The target is the universal stress protein from Lignipirellula cremea.

Target sequence: MPGSAVLSPRLLLSNKMSFTSPDRVLVPVDFSEESIQAVDSALEVVQSPENIWVIHVLGSISSVEPGVVWQVIDDGVRIQHTEEALQQRLADPRYQGLHRHVVVGDPGHCIAEFAAEENMDLIMLPSHGRTGFNRLLLGSVAERVVRLAHCPVLVIRR

Starting binder sequence: QERGQLIFPDGVILYIYPFTPPPREELEGLSPEEIAERFLALNPSARRAARIVARLLRRRAARQ

Computed backbone of the complex, before any changes:
């Protein structure tokens, strides 16, 4: 495949490869164990939790039928509840300092747009792999992010 | 603009866009390591990301 290269980790860790600014790593979260494990993986490799941005994207909700008395779900209420849930899910002191964001919209677009606007160096996503072949099966959000993002995207396995 | 992939041990893939491929004639006679360096020289944003991935893989190997 043109545009592919196989890398040895030893080559990449040589003394000739140094960086002068802190890493900026974006980790999308959907509250699954896999997405939280992706946050933990990012923590292993950054200098500080402050190098990590966590984003959760809420999907839009359709209106119910017109002319019927019903309770309309407001995006502001959904965002507030989700922000509280995210704060609780990441309450462990190991996460102190990471950035948290909740937005409403299309997940692939929002993630790619946030990464560009906030100058992320890397997006880290869990894979949605089938047994034994994770590289060929991406979840729909991961596939869309890979297609849309203008920064590197890592799809990780446990 | 093209999309690129850096393939690491254990099938870990780093997806890259935008990607600048090395000219094919510049790859003739090069070892795999030299090819990888040429690849990364043309894609500096990929170099930082690839180092992060290598760091992750090293830490995972140490846990085994």
């Amino acid at each position: 495949m043109p545009g592919s290269a196989v890398l040895s980790p030893r080559l990449l860790l040589s003394n000739k490869m140094s960086f002068t600014s802190p890493d900026r790593v974006l980790v999308p979260v959907d509250f699954s164990e896999e997405s939280i494990q992706a946050v933990d993986s990012a923590l292993e490799v950054v200098q500080s939790p402050e190098n990590i941005w966590v984003i959760h994207v809420l999907g839009s909700i359709s209106s119910v039928e017109p002319g019927v008395v019903w309770q309309v779900i407001d995006d502001g209420v959904r965002i507030q509840h989700t922000e509280e849930a995210l704060q609780q899910r990441l309450a462990d002191p190991r996460y102190q300092g990471l950035h948290r964001h909740v937005v409403v919209g299309d997940p692939g677009h929002c993630i790619a747009e946030f990464a560009a606007e906030e100058n992320m160096d890397l997006i880290m996503l869990p894979s949605h792999g089938r047994t034994g072949f994770n590289r060929l099966l991406l979840g729909s959000v991961a596939e869309r992010v890979v297609r849309l993002a203008h920064c590197p995207v890592l799809v990780i396995r446990r | 603009q093209e999309r690129g992939q850096l393939i690491f041990p254990d099938g870990v893939i780093l997806y890259i866009y935008p990607f600048t491929p090395p000219p094919r004639e510049e790859l003739e006679g090069l070892s795999p390591e030299e090819i990888a360096e040429r690849f990364l020289a043309l894609n500096p944003s990929a170099r930082r990301a690839a180092r992060i991935v290598a760091r992750l893989l090293r830490r995972r190997a140490a846990r085994q």

Every structure and outcome described here is a computed prediction, not an experimental measurement.

The first step swaps arginine 55 to isoleucine in the binder's second helix, which is predicted to disfavor complex formation. Arg55 rests against the target's Val45, whereas isoleucine meets the target's Phe19 instead. In this design, the shorter, branched side chain seems not to replace what the long arginine provides. The starting binder remains the current lead.

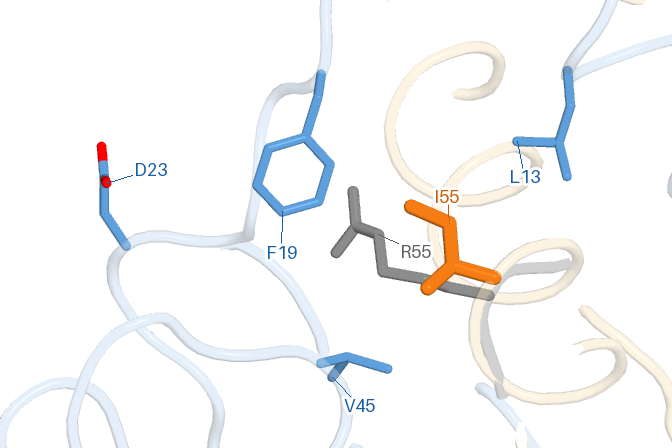
Arginine 55 to isoleucine, with the old side chain in gray, the new one in orange, and target residues Leu13, Phe19, Asp23 and Val45 in blue. The close-ups each come from a single predicted structure, whose polar contacts are dashed; the text goes by what most predictions agree on, which may be fewer bonds.

The next variant changes glycine 4 to alanine in the first strand and valine 12 to phenylalanine in the second, and is expected to associate more readily than the current lead. Position 4 only grazes the target's Gly3 either way. Val12 scarcely reaches the target's Leu154, but Phe12 lies against Leu154, Ile156 and Arg157. The larger ring plausibly covers nonpolar surface that valine leaves open, although neither swap is tested alone. Both are carried forward.

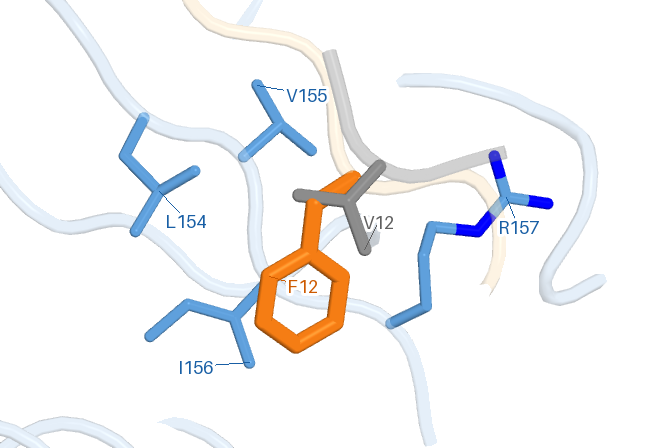
Valine 12 to phenylalanine, beside target residues Leu154, Val155, Ile156 and Arg157.

Modeling suggests that, on changing valine 53 to isoleucine in the second helix, the binder loses much of its affinity. Both residues contact the target's Leu154, but binder Ile16 loses target Pro152, and binder Arg55 loses target Val45. One extra methylene group may be enough to crowd a snug site and displace other contacts. Val53 stays.

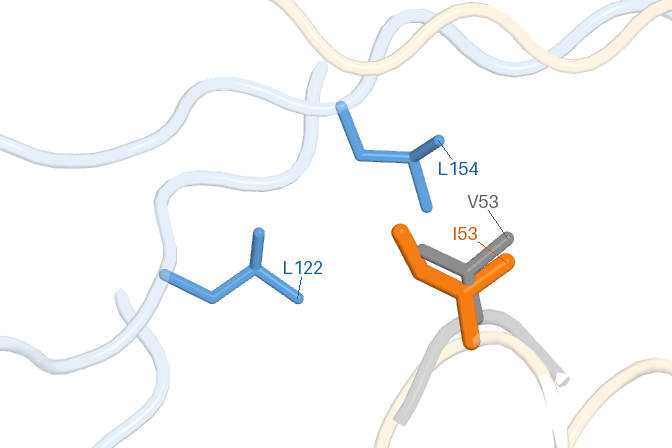
Valine 53 to isoleucine, with target residues Leu122 and Leu154.

For arginine 24 to leucine in a loop, together with alanine 36 to methionine in the first helix, predicted binding stays about level. Position 24 gives up a faint touch on the target's Met1, while position 36 trades packing against the target's Leu7 for a glancing contact with Val6. These contacts appear to matter little, and neither swap is kept.

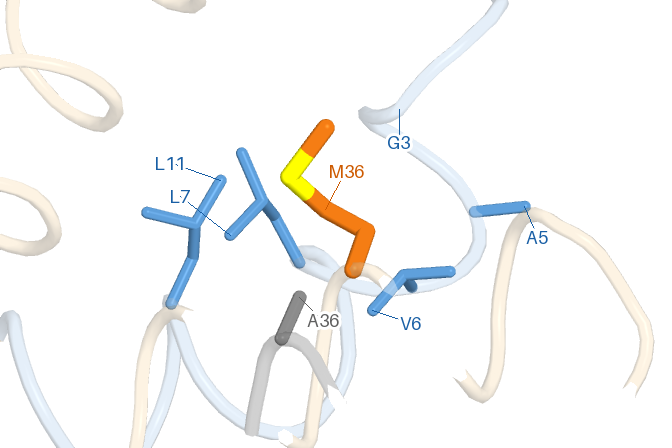
Alanine 36 to methionine, near target residues Ala5, Val6, Leu7 and Leu11.

Swapping isoleucine 16 to lysine in the second strand and alanine 49 to glutamate in the second helix is predicted to strongly disfavor complex formation. Both original residues sit against the target's Pro152, and the variant cannot be placed reliably on the target. Burying charges beside a nonpolar proline ring is probably costly, though either swap could be responsible. The current lead stands.

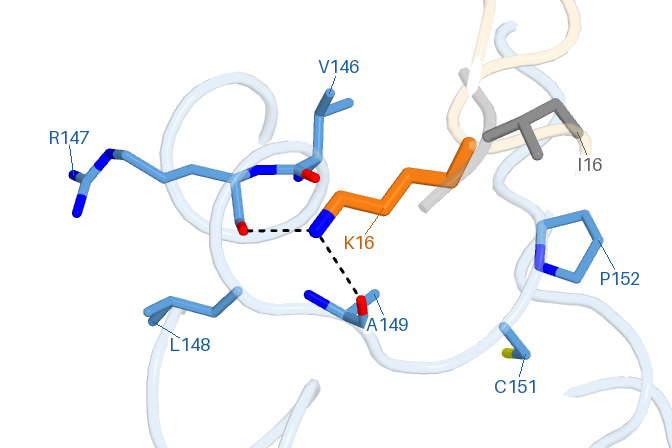
Isoleucine 16 to lysine, with target residues including Val146, Cys151 and Pro152.

A variant with leucine 6 to glutamate in the first strand and proline 32 to arginine in the first helix is expected to associate far less readily. Glu6 keeps leucine's contact with the target's Leu7 and adds a hydrogen bond to its backbone, and both new residues press against the target's Val6. However, binder Gln5 loses its backbone bond to target Ala5, and binder Leu14 leaves target Pro152 and Val153. The local gains may come at the expense of the fit elsewhere. Both swaps are dropped.

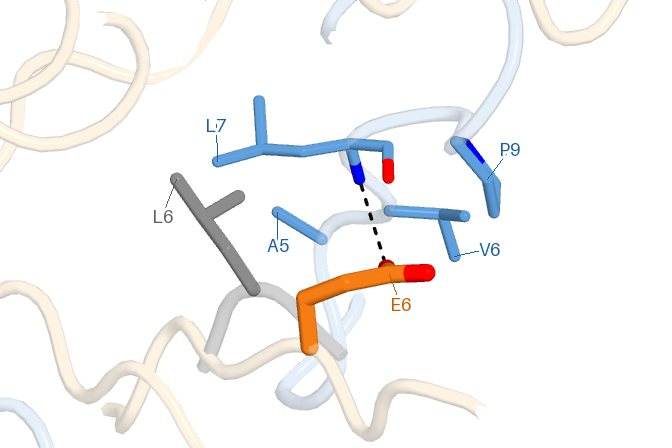
Leucine 6 to glutamate, alongside target residues Ala5, Val6, Leu7 and Pro9.

With arginine 59 to asparagine in the second helix, modeling suggests that the binder gains affinity. Either residue hydrogen-bonds to the backbone of the target's Glu44, but the binder's neighboring Arg60 now forms a salt bridge with that glutamate. A compact, neutral amide may preserve the bond while letting Arg60 reach the negative charge. This variant becomes the current lead.

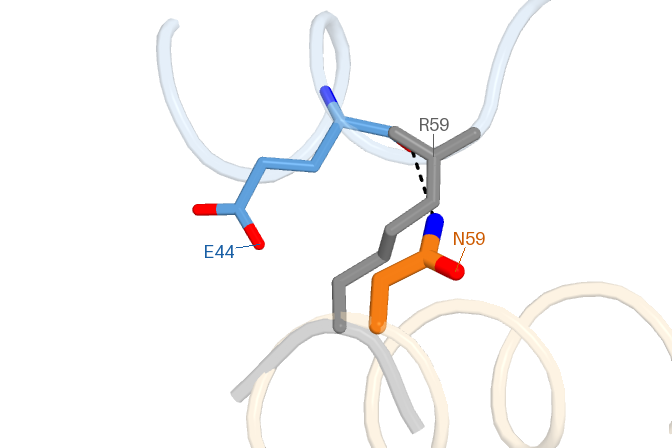
Arginine 59 to asparagine, next to target residue Glu44.

Pairing aspartate 10 to glutamate, in the loop between the strands, with arginine 55 to isoleucine moves predicted binding in no clear direction. Position 10 only brushes the target's Arg157 either way. In the current lead, Arg55 forms a salt bridge with the target's Asp23, leans on Val45 and bonds to its backbone; Ile55 exchanges these for the target's Phe19. New contacts from binder Ile52 to target Phe19 and Pro22 may offset the loss. Neither swap is adopted here.

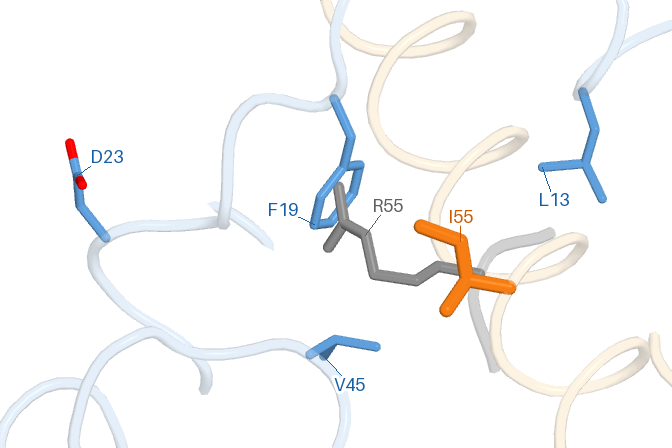
Arginine 55 to isoleucine, among target residues Leu13, Phe19, Asp23 and Val45.

Changing glutamine 5 to arginine in the first strand and arginine 63 to alanine in the second helix is predicted to leave complex formation largely unaffected. Gln5's backbone hydrogen bonds with the target's Gly3 and Ala5 give way to Arg5 resting on Val6. Position 63 has no persistent target contact in either model. This backbone pairing with the target's N-terminus seems replaceable, and the current lead is unchanged.

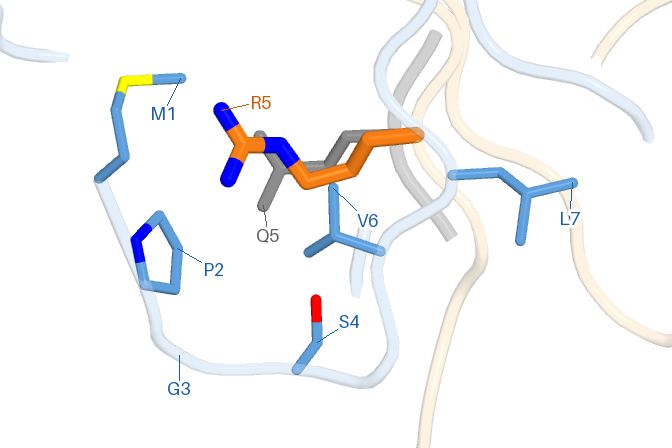
Glutamine 5 to arginine, with target residues including Gly3, Ser4, Val6 and Leu7.

The variant combining phenylalanine 39 to isoleucine, in the first helix, with arginine 55 to isoleucine is expected to associate much less readily. Position 39 makes no lasting target contact before or after. Ile55 still touches the target's Val45 but cannot make arginine's hydrogen bond or its salt bridge to Asp23. The binder shifts, and its Leu14 loses target Pro152. Removing the ring might disturb the binder's own packing, but the two effects cannot be separated. Both swaps are discarded.

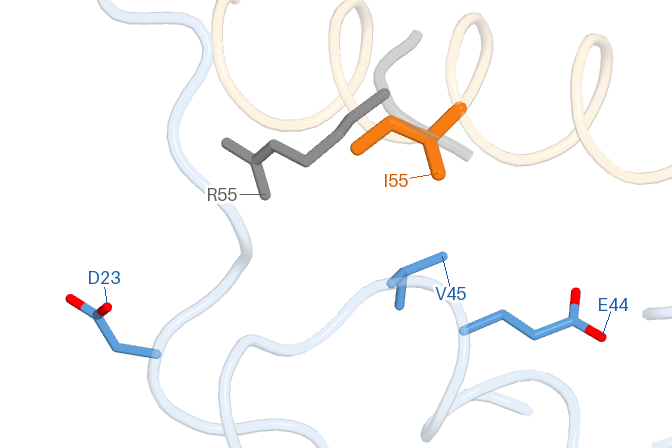
Arginine 55 to isoleucine, beside target residues Asp23, Glu44 and Val45.

After two loop swaps, arginine 3 to proline and aspartate 10 to glutamate, modeling suggests a gain in affinity. Pro3 stays against the target's Val146 and Arg147, though without arginine's hydrogen bonds to the target backbone. The binder's Glu2 now forms a salt bridge with that Arg147, and binder Tyr17 settles against it too. Glu10, like aspartate, hardly reaches target Arg157. Removing a positive charge near a target arginine may help, but neither swap is isolated. Both enter the current lead.

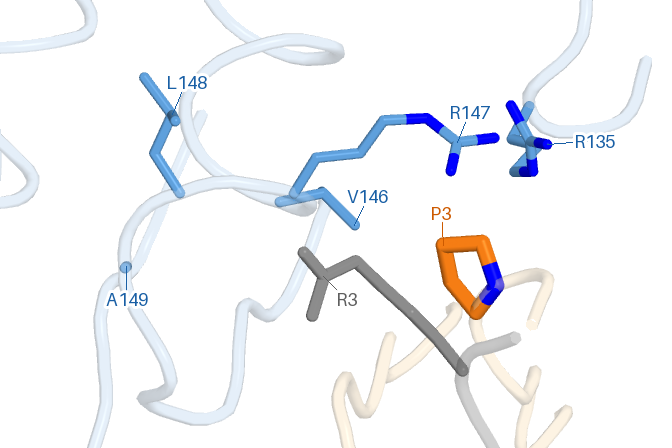
Arginine 3 to proline, near target residues Arg135, Val146, Arg147 and Ala149.

For isoleucine 13 to valine in the second strand, the predicted trend in binding is flat. Both residues pair with the target's Val155 through the backbone, an interaction that a slightly smaller side chain can evidently maintain. Binder Arg60 stops packing against target Glu44, at no apparent cost. Ile13 is retained.

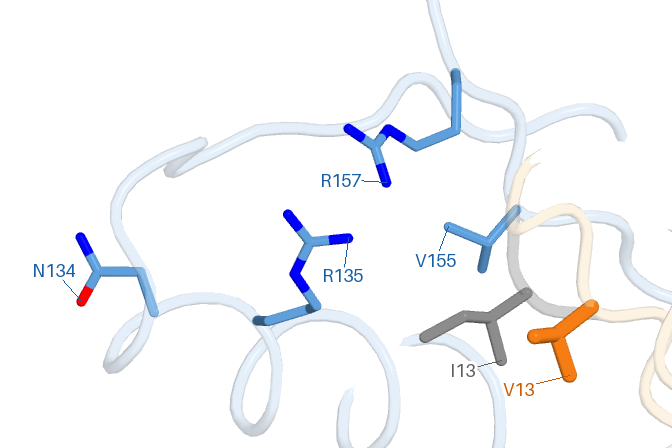
Isoleucine 13 to valine, with target residues Asn134, Arg135, Val155 and Arg157.

Swapping leucine 14 to tryptophan in the second strand and alanine 49 to methionine is predicted to heavily disfavor complex formation. Leu14 lies on the target's Pro152 and Leu154, and Ala49 meets the same proline. The variant has no dependable bound arrangement. Both replacements are hydrophobic but larger, so crowding from one or both is a reasonable inference. Neither is kept.

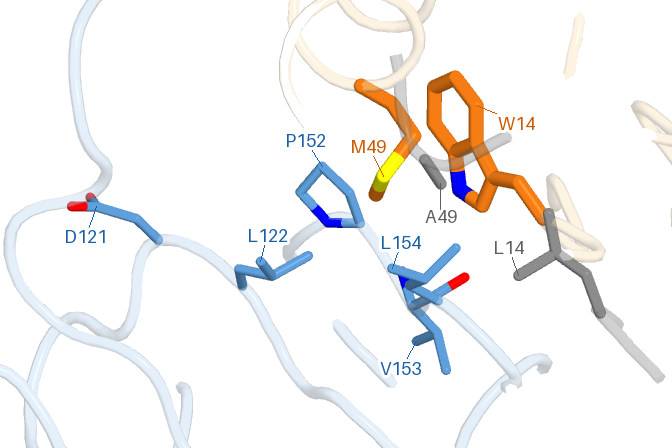
Leucine 14 to tryptophan and alanine 49 to methionine, around target residues Leu122, Pro152 and Leu154.

A variant with isoleucine 13 to valine and leucine 14 to phenylalanine is expected to associate far less readily than the current lead. Val13 keeps its backbone bond and adds the target's Leu136, while Phe14 adds the target's Leu122 and Val153. Yet the binder moves: its Phe12, Ile16 and Pro18 lose target Arg157, Pro152 and His150, respectively. Because Val13 alone changes little, the ring at position 14 is the likelier cause, perhaps acting as a wedge. The current lead stands.

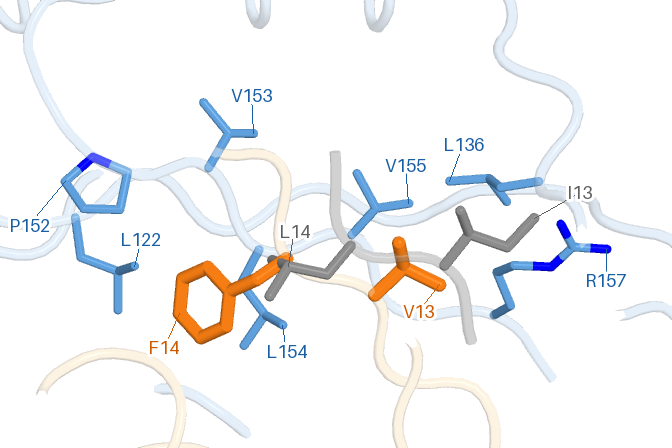
Leucine 14 to phenylalanine and isoleucine 13 to valine, with target residues including Leu122, Leu136, Pro152 and Val155.

Modeling suggests that changing isoleucine 16 to tryptophan costs the binder a great deal of affinity. Trp16 still contacts the target's Pro152, but binder Leu14 no longer does, and binder Pro3 and Pro18 lose target Arg147 and His150. The bulky indole probably pushes its neighbors away, and new contacts from the second helix do not appear to compensate. Ile16 stays.

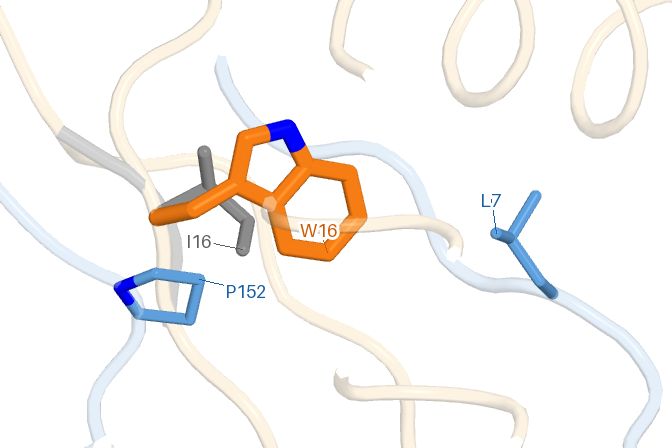
Isoleucine 16 to tryptophan near target residues Leu7 and Pro152, with the old binder laid onto the new pose.

With tyrosine 15 to aspartate in the second strand and proline 18 to leucine in the following loop, predicted binding moves sharply downward. Tyr15 covers the target's Val146 and Val155 and pairs with the backbone of Val153, while Pro18 rests on the target's His150. The variant's placement is too uncertain to assign contacts. A short, charged side chain probably suits those valines poorly, though Leu18 may also contribute. Both swaps are dropped.

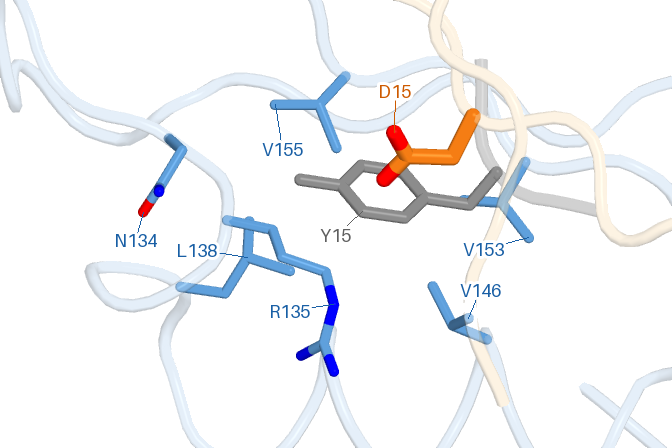
Tyrosine 15 to aspartate near target residues Val146, Val153 and Val155, with the variant laid onto the earlier design's pose.

The best design overall carries arginine 3 to proline, glycine 4 to alanine, aspartate 10 to glutamate, valine 12 to phenylalanine and arginine 59 to asparagine. It is predicted to bind far better than the starting binder, and its interface is modeled with confidence.

Final binder sequence: QEPAQLIFPEGFILYIYPFTPPPREELEGLSPEEIAERFLALNPSARRAARIVARLLRNRAARQ

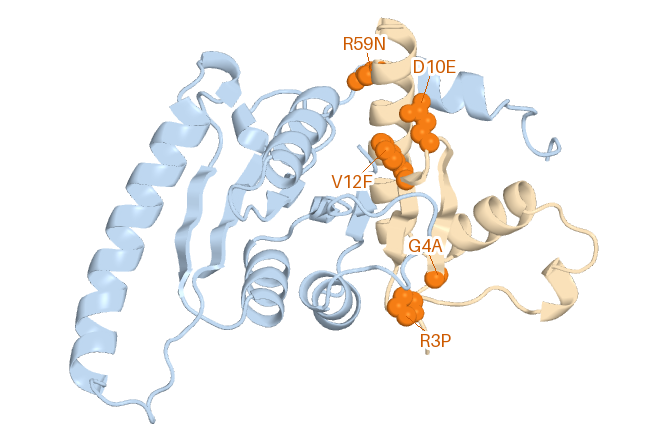
The whole final complex, with the target in pale blue, the binder in pale orange and the side chains that differ from the start as orange spheres.

Against this target, the predictions favor a binder strand whose positions 13 and 15 pair with the backbone of target Val155 and Val153. The preferred design has aromatic rings at 12 and 15, and accepts isoleucine or valine at 13. Around target Pro152 and Leu154, the models favor small to medium nonpolar side chains: the binder's Leu14, Ile16, Ala49 and Val53. Avoid extra bulk or charge there, since every variant that adds either fares much worse.

Around this core, the predictions favor complementary polar groups. Binder Glu2, beside a neutral Pro3, meets target Arg147. Binder Arg48 and Arg55 engage target Asp23, while Asn59 and Arg60 engage target Glu44, and nonpolar Ile52 and Leu56 cover target Val45. Isoleucine at binder position 55 brings no predicted gain in any combination tried, and added local contacts are not favored when they pull the binder's second strand away from target Pro152.